# Reading an antibody interface, swap by swap

The target is a winged helix family transcriptional regulator from Lachnospiraceae.

Target sequence: MGKMLVISFKDDNDEKVFHEVVNLLEQYEFQDMKEIKYQPVLTFDNFVVDPQELSVKKDGRLLDFNYREFSLLYLLASHKGMVFKYDYLYEILWGDHYIQETNSNITSLVSGVRTMIEKDTKHPRYILTVRGIGYRFNASYSEST

Starting antibody Fv, with VH and VL each numbered sequentially: VH: QVQLQESGPGLVKPSETLSLTCTVSGFSGRGGLWHWVRQAPGKGLEWLGVINSLGAALYNTPFTSRLTISVDTSKNQFSLKLSSVTAADTAVYYCAREIVSAFVHWGQGTLVTVSS VL: EIVLTQSPDFQSVTPKEKVTITCRASQSVSSYLHWYQQKPDQSPKLLIKHASTLQSGIPSRFSGSGSGTDFTLTINSLEAEDAATYYCQQSKSELWTFGQGTKLEIK

In silico complex, binder last:
Amino acid sequence: MGKMLVISFKDDNDEKVFHEVVNLLEQYEFQDMKEIKYQPVLTFDNFVVDPQELSVKKDGRLLDFNYREFSLLYLLASHKGMVFKYDYLYEILWGDHYIQETNSNITSLVSGVRTMIEKDTKHPRYILTVRGIGYRFNASYSEST
Amino acid sequence: QVQLQESGPGLVKPSETLSLTCTVSGFSGRGGLWHWVRQAPGKGLEWLGVINSLGAALYNTPFTSRLTISVDTSKNQFSLKLSSVTAADTAVYYCAREIVSAFVHWGQGTLVTVSS
Amino acid sequence: EIVLTQSPDFQSVTPKEKVTITCRASQSVSSYLHWYQQKPDQSPKLLIKHASTLQSGIPSRFSGSGSGTDFTLTINSLEAEDAATYYCQQSKSELWTFGQGTKLEIK
Repeated sequence: MGKMLVISFKDDNDEKVFHEVVNLLEQYEFQDMKEIKYQPVLTFDNFVVDPQELSVKKDGRLLDFNYREFSLLYLLASHKGMVFKYDYLYEILWGDHYIQETNSNITSLVSGVRTMIEKDTKHPRYILTVRGIGYRFNASYSEST
Repeated sequence: QVQLQESGPGLVKPSETLSLTCTVSGFSGRGGLWHWVRQAPGKGLEWLGVINSLGAALYNTPFTSRLTISVDTSKNQFSLKLSSVTAADTAVYYCAREIVSAFVHWGQGTLVTVSS
Repeated sequence: EIVLTQSPDFQSVTPKEKVTITCRASQSVSSYLHWYQQKPDQSPKLLIKHASTLQSGIPSRFSGSGSGTDFTLTINSLEAEDAATYYCQQSKSELWTFGQGTKLEIK
């Protein structure tokens, strides 16, 4: 009789614990050990962010998100209220060392995402600017998971 | 100076899973954009997919049902698994690091032969 | 899918001469076009990024130009070590594609 263990690790600050558990289990020969990433579908008002499809839909219509735009939105939306600084965003999304001149890459990316998801880009409700620091996703939205 | 090195079995039987690991050294950044590219003997380069440090992976269309790319930031490694292989999957497999949309760093490449 | 077509497929060239390789995209890639050199039994090496920006450490005899659909890689004074296969690659559409390659040989 076999046994199955299912453990869900909800966010990235549990990643160290996850890897410690995996390292422990690797000392033994299991036939069916499988890593399944927990990346929930996020739903906000009238749009849905699906990390398995890498898709964003608004009112059922697929929005023309590219990989970097999707990654930005999912990063922010999955960590509501957390401030992501310019240097962190650039290094994660462009893979290069941050310099102040690269802020325009980030502001342009955010502007493109806002155009697709905000009703009024002059008064954004989802992706909020933290002046001089970076961006956050609005913490006032309830989770729709 | 960032260096990438592919490793894994050089011979895989048809219908089995091809599994490769790319070990990254000299990288101290918060994240990376990690790609797999392959080249069949005598043929051109074929992009397979990308993964970022968030674990979001994008795969080339022919491979979406067979390809899994994963990243282990604690080991500075990312990996490729390609299931249900055939002779058509025989190729040199490269790992590569993207910087602002260009493949700046490449591994040496490893030949994987699919043969019964 | 964006198809990149290089021309010529093959060229035999004399040292010191100017060599031009073209890459045509089936739809606009803006300036998201990169050039790589691959010598026999070696990994590709980035030469030109974003159509015209020379990668650090690449000799100034290499240059790139173009935008939209028509791109050119130029070697202004060919050296024997430039015998290789050259690839263009687009990163405008995320299902990234390479050209078929252009092989340069030395006469």

All structures and outcomes here are computed predictions, and none has been tested by experiment.

## Round 1: VH G31

The binder is changed by a swap of G to H at VH position 31, and predicted binding suffers. Glycine only grazes target E91 and I92, while histidine rests against target Y88 and I92. Next door, however, VH R30 loses its salt bridges to target D87 and E91 and its contact with Y88, which probably outweighs the gain. The starting design remains the reference, the best design so far.

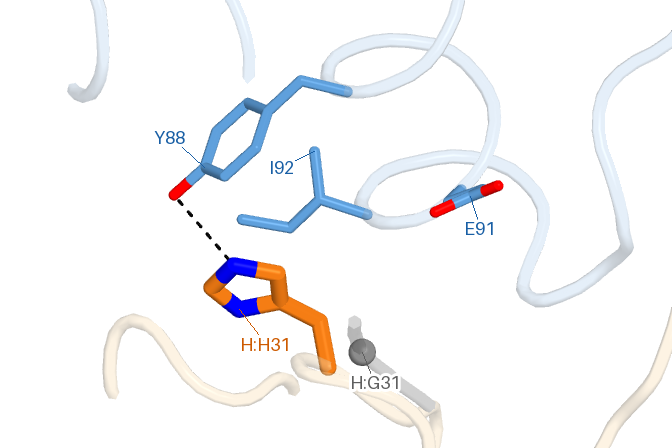
G to H at VH position 31, with the old residue in gray, the new one in orange and target Y88, E91 and I92 in blue. In every panel, a dashed line is a polar contact in that particular model; the text counts only contacts that most of the models share.

## Round 2: VH L54

Consider L to Q at VH position 54, which is predicted to worsen binding sharply. Leucine nestles against target L75 and I92, both nonpolar helix residues. The glutamine variant cannot be placed reliably, but a polar amide is plausibly a poor partner for this greasy patch. Leucine stays.

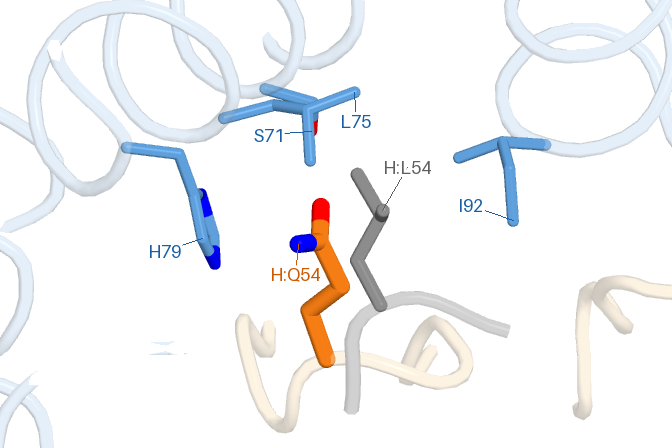
L to Q at VH position 54, with target S71, L75, H79 and I92.

## Round 3: VH R30

Swapping R to L at VH position 30 greatly destabilizes the modelled complex. Arginine pairs its positive charge with target D87 and E91 and lies against Y88. The variant's contacts are uncertain, but leucine cannot form salt bridges, which is the likely cost. The swap is dropped.

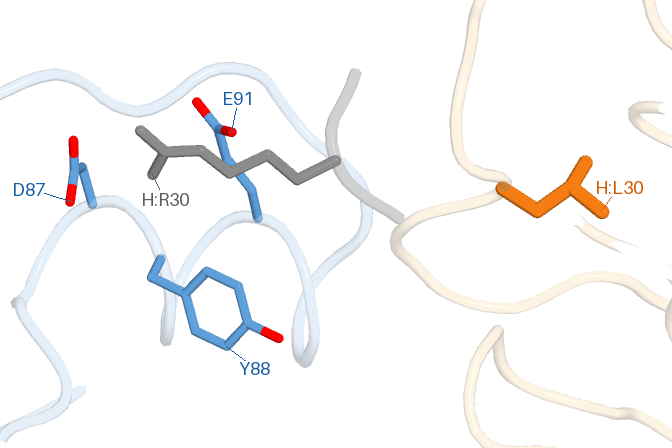
R to L at VH position 30, overlaid on the reference pose beside target D87, Y88 and E91.

## Round 4: VH L58

For L to E at VH position 58, the expected change in binding is a large decrease. The binder's leucine leans on target L54 and Y67, and no dependable arrangement emerges with glutamate. A carboxylate may be unwelcome against these largely nonpolar side chains. The reference holds.

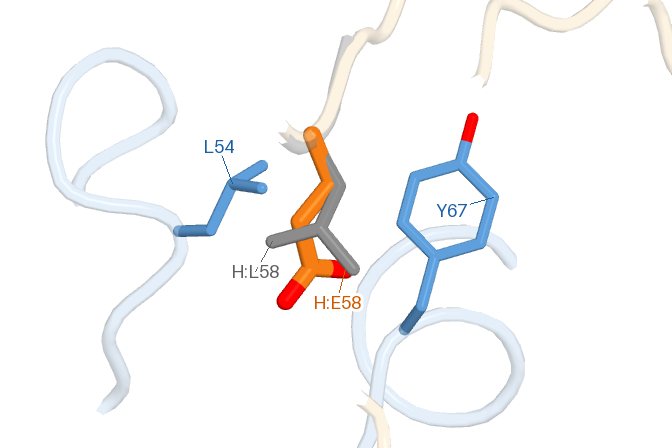
L to E at VH position 58, overlaid on the reference pose beside target L54 and Y67.

## Round 5: VH G31

The variant with G to N at VH position 31 is predicted to bind far less tightly than the reference. Glycine sits at the edge of target E91 and I92, while asparagine leaves the binding geometry unresolved. Together with the histidine result, this suggests that the loop needs glycine's small size or backbone freedom. Glycine stays.

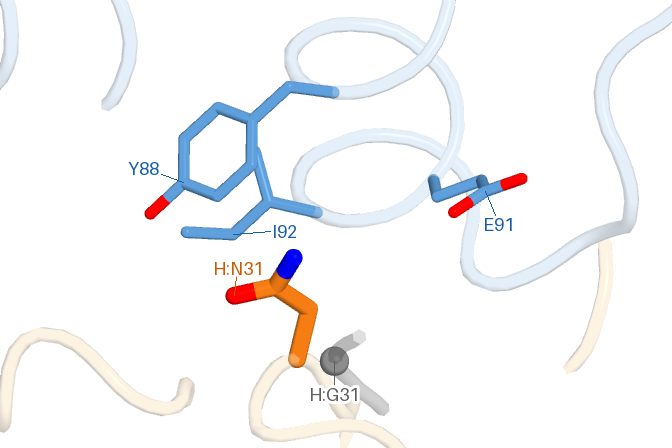
G to N at VH position 31, with target Y88, E91 and I92.

## Round 6: VH R97

The binder receives R to L at VH position 97, and a severe loss of predicted binding follows. Arginine hydrogen-bonds to the backbone of target G95, in a loop. The variant has no trustworthy pose, though leucine's side chain could not supply that bond in any orientation. Arginine is retained.

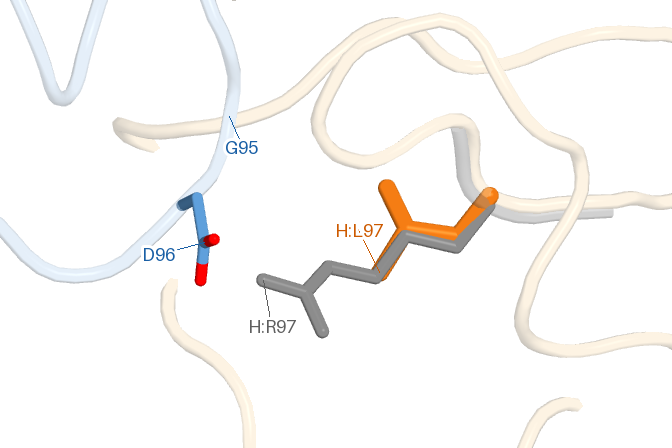
R to L at VH position 97, overlaid on the reference pose beside target G95 and D96.

## Round 7: VH L33

Take L to Y at VH position 33, which makes computed binding much worse. Leucine sits against target W94, whereas tyrosine's contacts cannot be assigned with confidence. Its larger, rigid ring may not fit the space. The reference is unchanged.

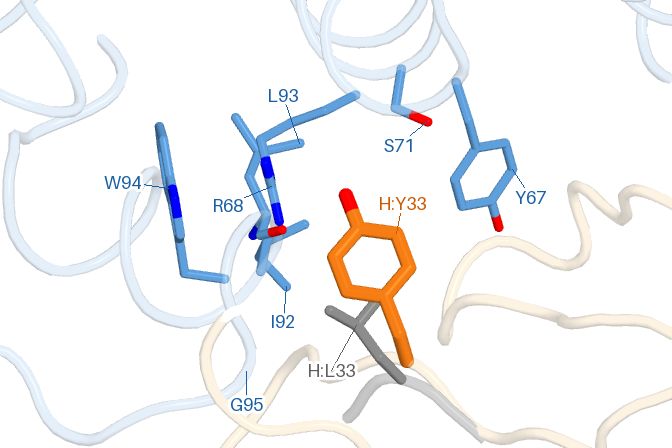
L to Y at VH position 33, overlaid on the reference pose near target Y67, I92, W94 and G95.

## Round 8: VH L58

The predicted outcome of L to I at VH position 58 is a much less stable complex. Leucine touches target L54 and Y67, but equally hydrophobic isoleucine yields no convincing placement. Shape may be the issue, since isoleucine branches closer to the backbone. The swap is set aside.

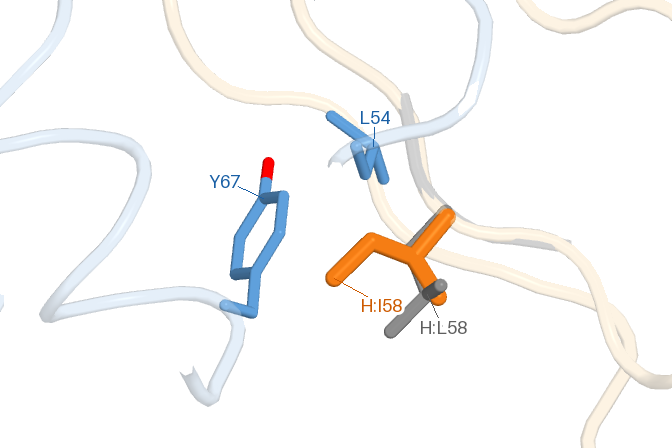
L to I at VH position 58, overlaid on the reference pose beside target L54 and Y67.

## Round 9: VH V50 and L58

With V to I at VH position 50 and L to I at VH position 58, expected binding falls steeply. Both original residues touch target Y67, and their replacements cannot be located reliably. The swap at 50 fails to rescue the one at 58, but its own effect is unknown. Neither is kept.

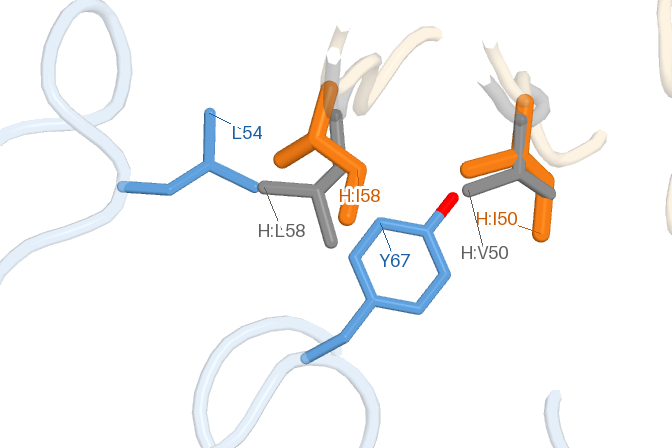
V to I at VH position 50 and L to I at VH position 58, with target L54 and Y67.

## Round 10: VH L58 and VL E94

The variant with L to K at VH position 58 and E to D at VL position 94 is predicted to bind far more tightly than the reference. Lysine still meets target L54 and Y67, perhaps using its unbranched hydrocarbon stem as leucine's substitute. Aspartate, though shorter than glutamate, preserves the packing with target N66 and Y67 and the hydrogen bond to Y67's backbone.

These unchanged contacts do not explain the gain, and neither swap can be credited alone. Both enter the new reference.

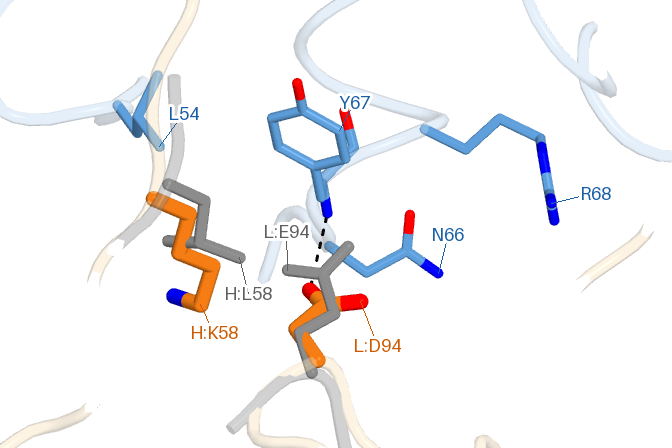
L to K at VH position 58 and E to D at VL position 94, with target L54, N66, Y67 and R68.

## Round 11: VH N52

The binder is altered by N to A at VH position 52, and modelled binding is badly impaired. Asparagine rests on target Y67 and hydrogen-bonds to both Y67 and S71. The variant's position is unclear, but alanine's methyl group offers no hydrogen bonds, a likely reason for the decline. Asparagine stays.

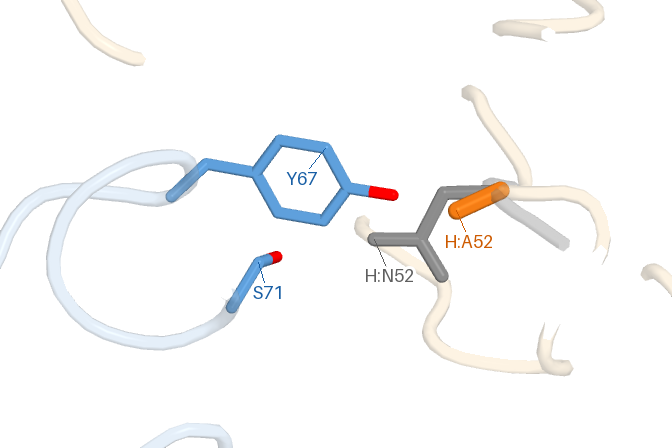
N to A at VH position 52, overlaid on the reference pose beside target Y67 and S71.

## Round 12: VH L33

Consider L to F at VH position 33, which weakens predicted binding dramatically. Leucine's contact with target W94 gives way to an uncertain arrangement. Since phenylalanine lacks tyrosine's hydroxyl and also fares poorly, the bulky ring looks like the shared problem. The reference stands.

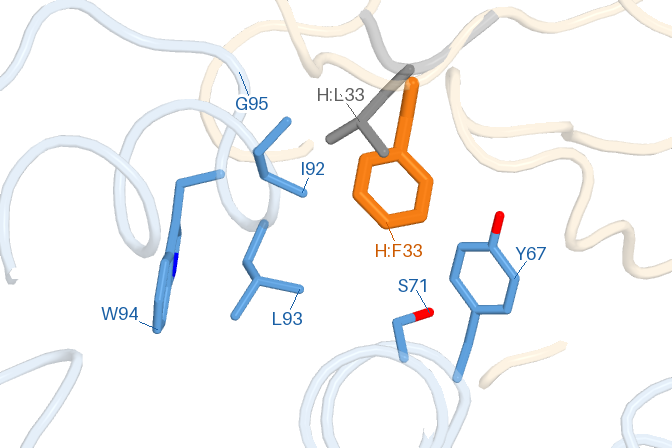
L to F at VH position 33, overlaid on the reference pose near target Y67, I92, W94 and G95.

## Round 13: VH L33

Swapping L to I at VH position 33 stabilizes the modelled complex. Isoleucine keeps the contact with target W94 and also reaches G95, suggesting that the same volume fits better in a different shape. Elsewhere, VH D72 no longer lies close to target E35, which may relieve repulsion between their negative charges. The swap joins the reference.

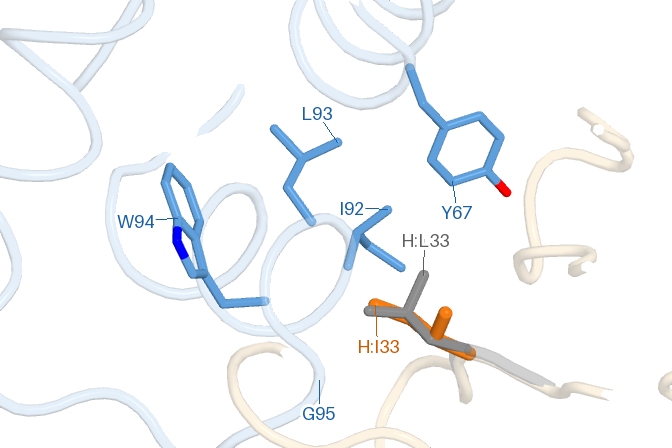
L to I at VH position 33, with target Y67, I92, L93, W94 and G95.

## Round 14: VH E98

For E to G at VH position 98, the computed change in binding is a large decrease. Glutamate forms a salt bridge with target R68, and the glycine variant finds no clear docking position. Losing the charge pair is a plausible cause, and glycine may also loosen the loop. Glutamate is retained.

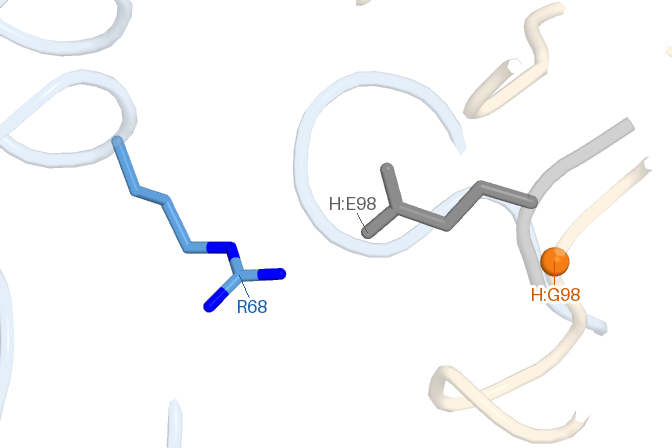
E to G at VH position 98, with target R68.

## Round 15: VH A56

The variant with A to L at VH position 56 is expected to bind more tightly than the reference. Alanine contributes only a backbone hydrogen bond to target Y67. Leucine keeps it and settles among target P51, L54, F70, S71 and Y74, apparently filling a mostly nonpolar hollow. The backbone of VH G55 also gains a hydrogen bond to target Q39. The swap is carried forward.

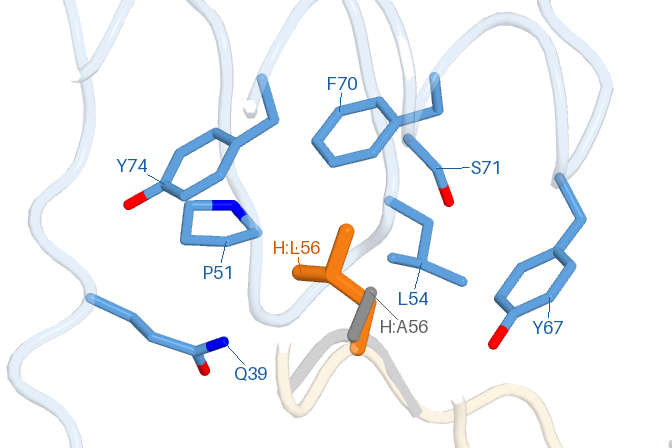
A to L at VH position 56, with target Q39, P51, L54, Y67, F70, S71 and Y74.

## What this target wants

The best design overall carries VH I33, L56 and K58 with VL D94, and its predicted binding is far better than the start's.

Final sequence: VH: QVQLQESGPGLVKPSETLSLTCTVSGFSGRGGIWHWVRQAPGKGLEWLGVINSLGLAKYNTPFTSRLTISVDTSKNQFSLKLSSVTAADTAVYYCAREIVSAFVHWGQGTLVTVSS VL: EIVLTQSPDFQSVTPKEKVTITCRASQSVSSYLHWYQQKPDQSPKLLIKHASTLQSGIPSRFSGSGSGTDFTLTINSLEAEDAATYYCQQSKSDLWTFGQGTKLEIK

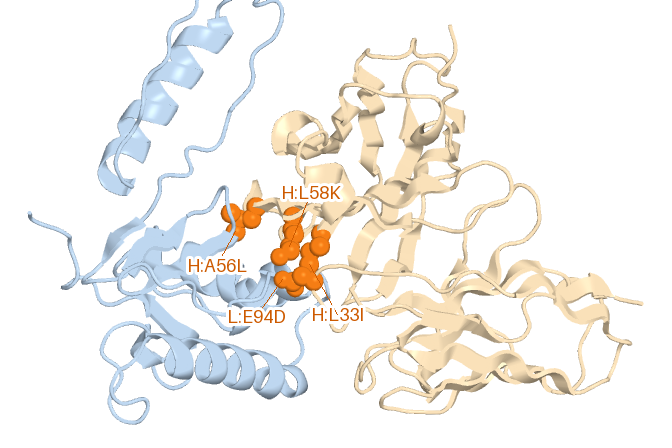
The final complex, with the target in pale blue, the binder in pale orange and side chains that differ from the start as orange spheres.

The predictions favor a binder that surrounds target Y67 with VH V50, a hydrogen-bonding VH N52, and the pairing of VH K58 with VL D94. They favor aliphatic side chains on the nonpolar patches: isoleucine at VH 33 against target W94, leucine at VH 54 against target L75 and I92, and leucine at VH 56 beside target F70 and Y74. Charged residues anchor the rest, with VH R30 facing target D87 and E91, VH E98 facing target R68, and VH R97 bonding to the backbone of target G95.

The predictions argue against removing those polar anchors, enlarging the glycine at VH 31, or placing an aromatic ring at VH 33, glutamine at VH 54, or glutamate or isoleucine at VH 58. Shape appears to count alongside chemistry, since the same L to I swap is favored at VH 33 and strongly disfavored at VH 58.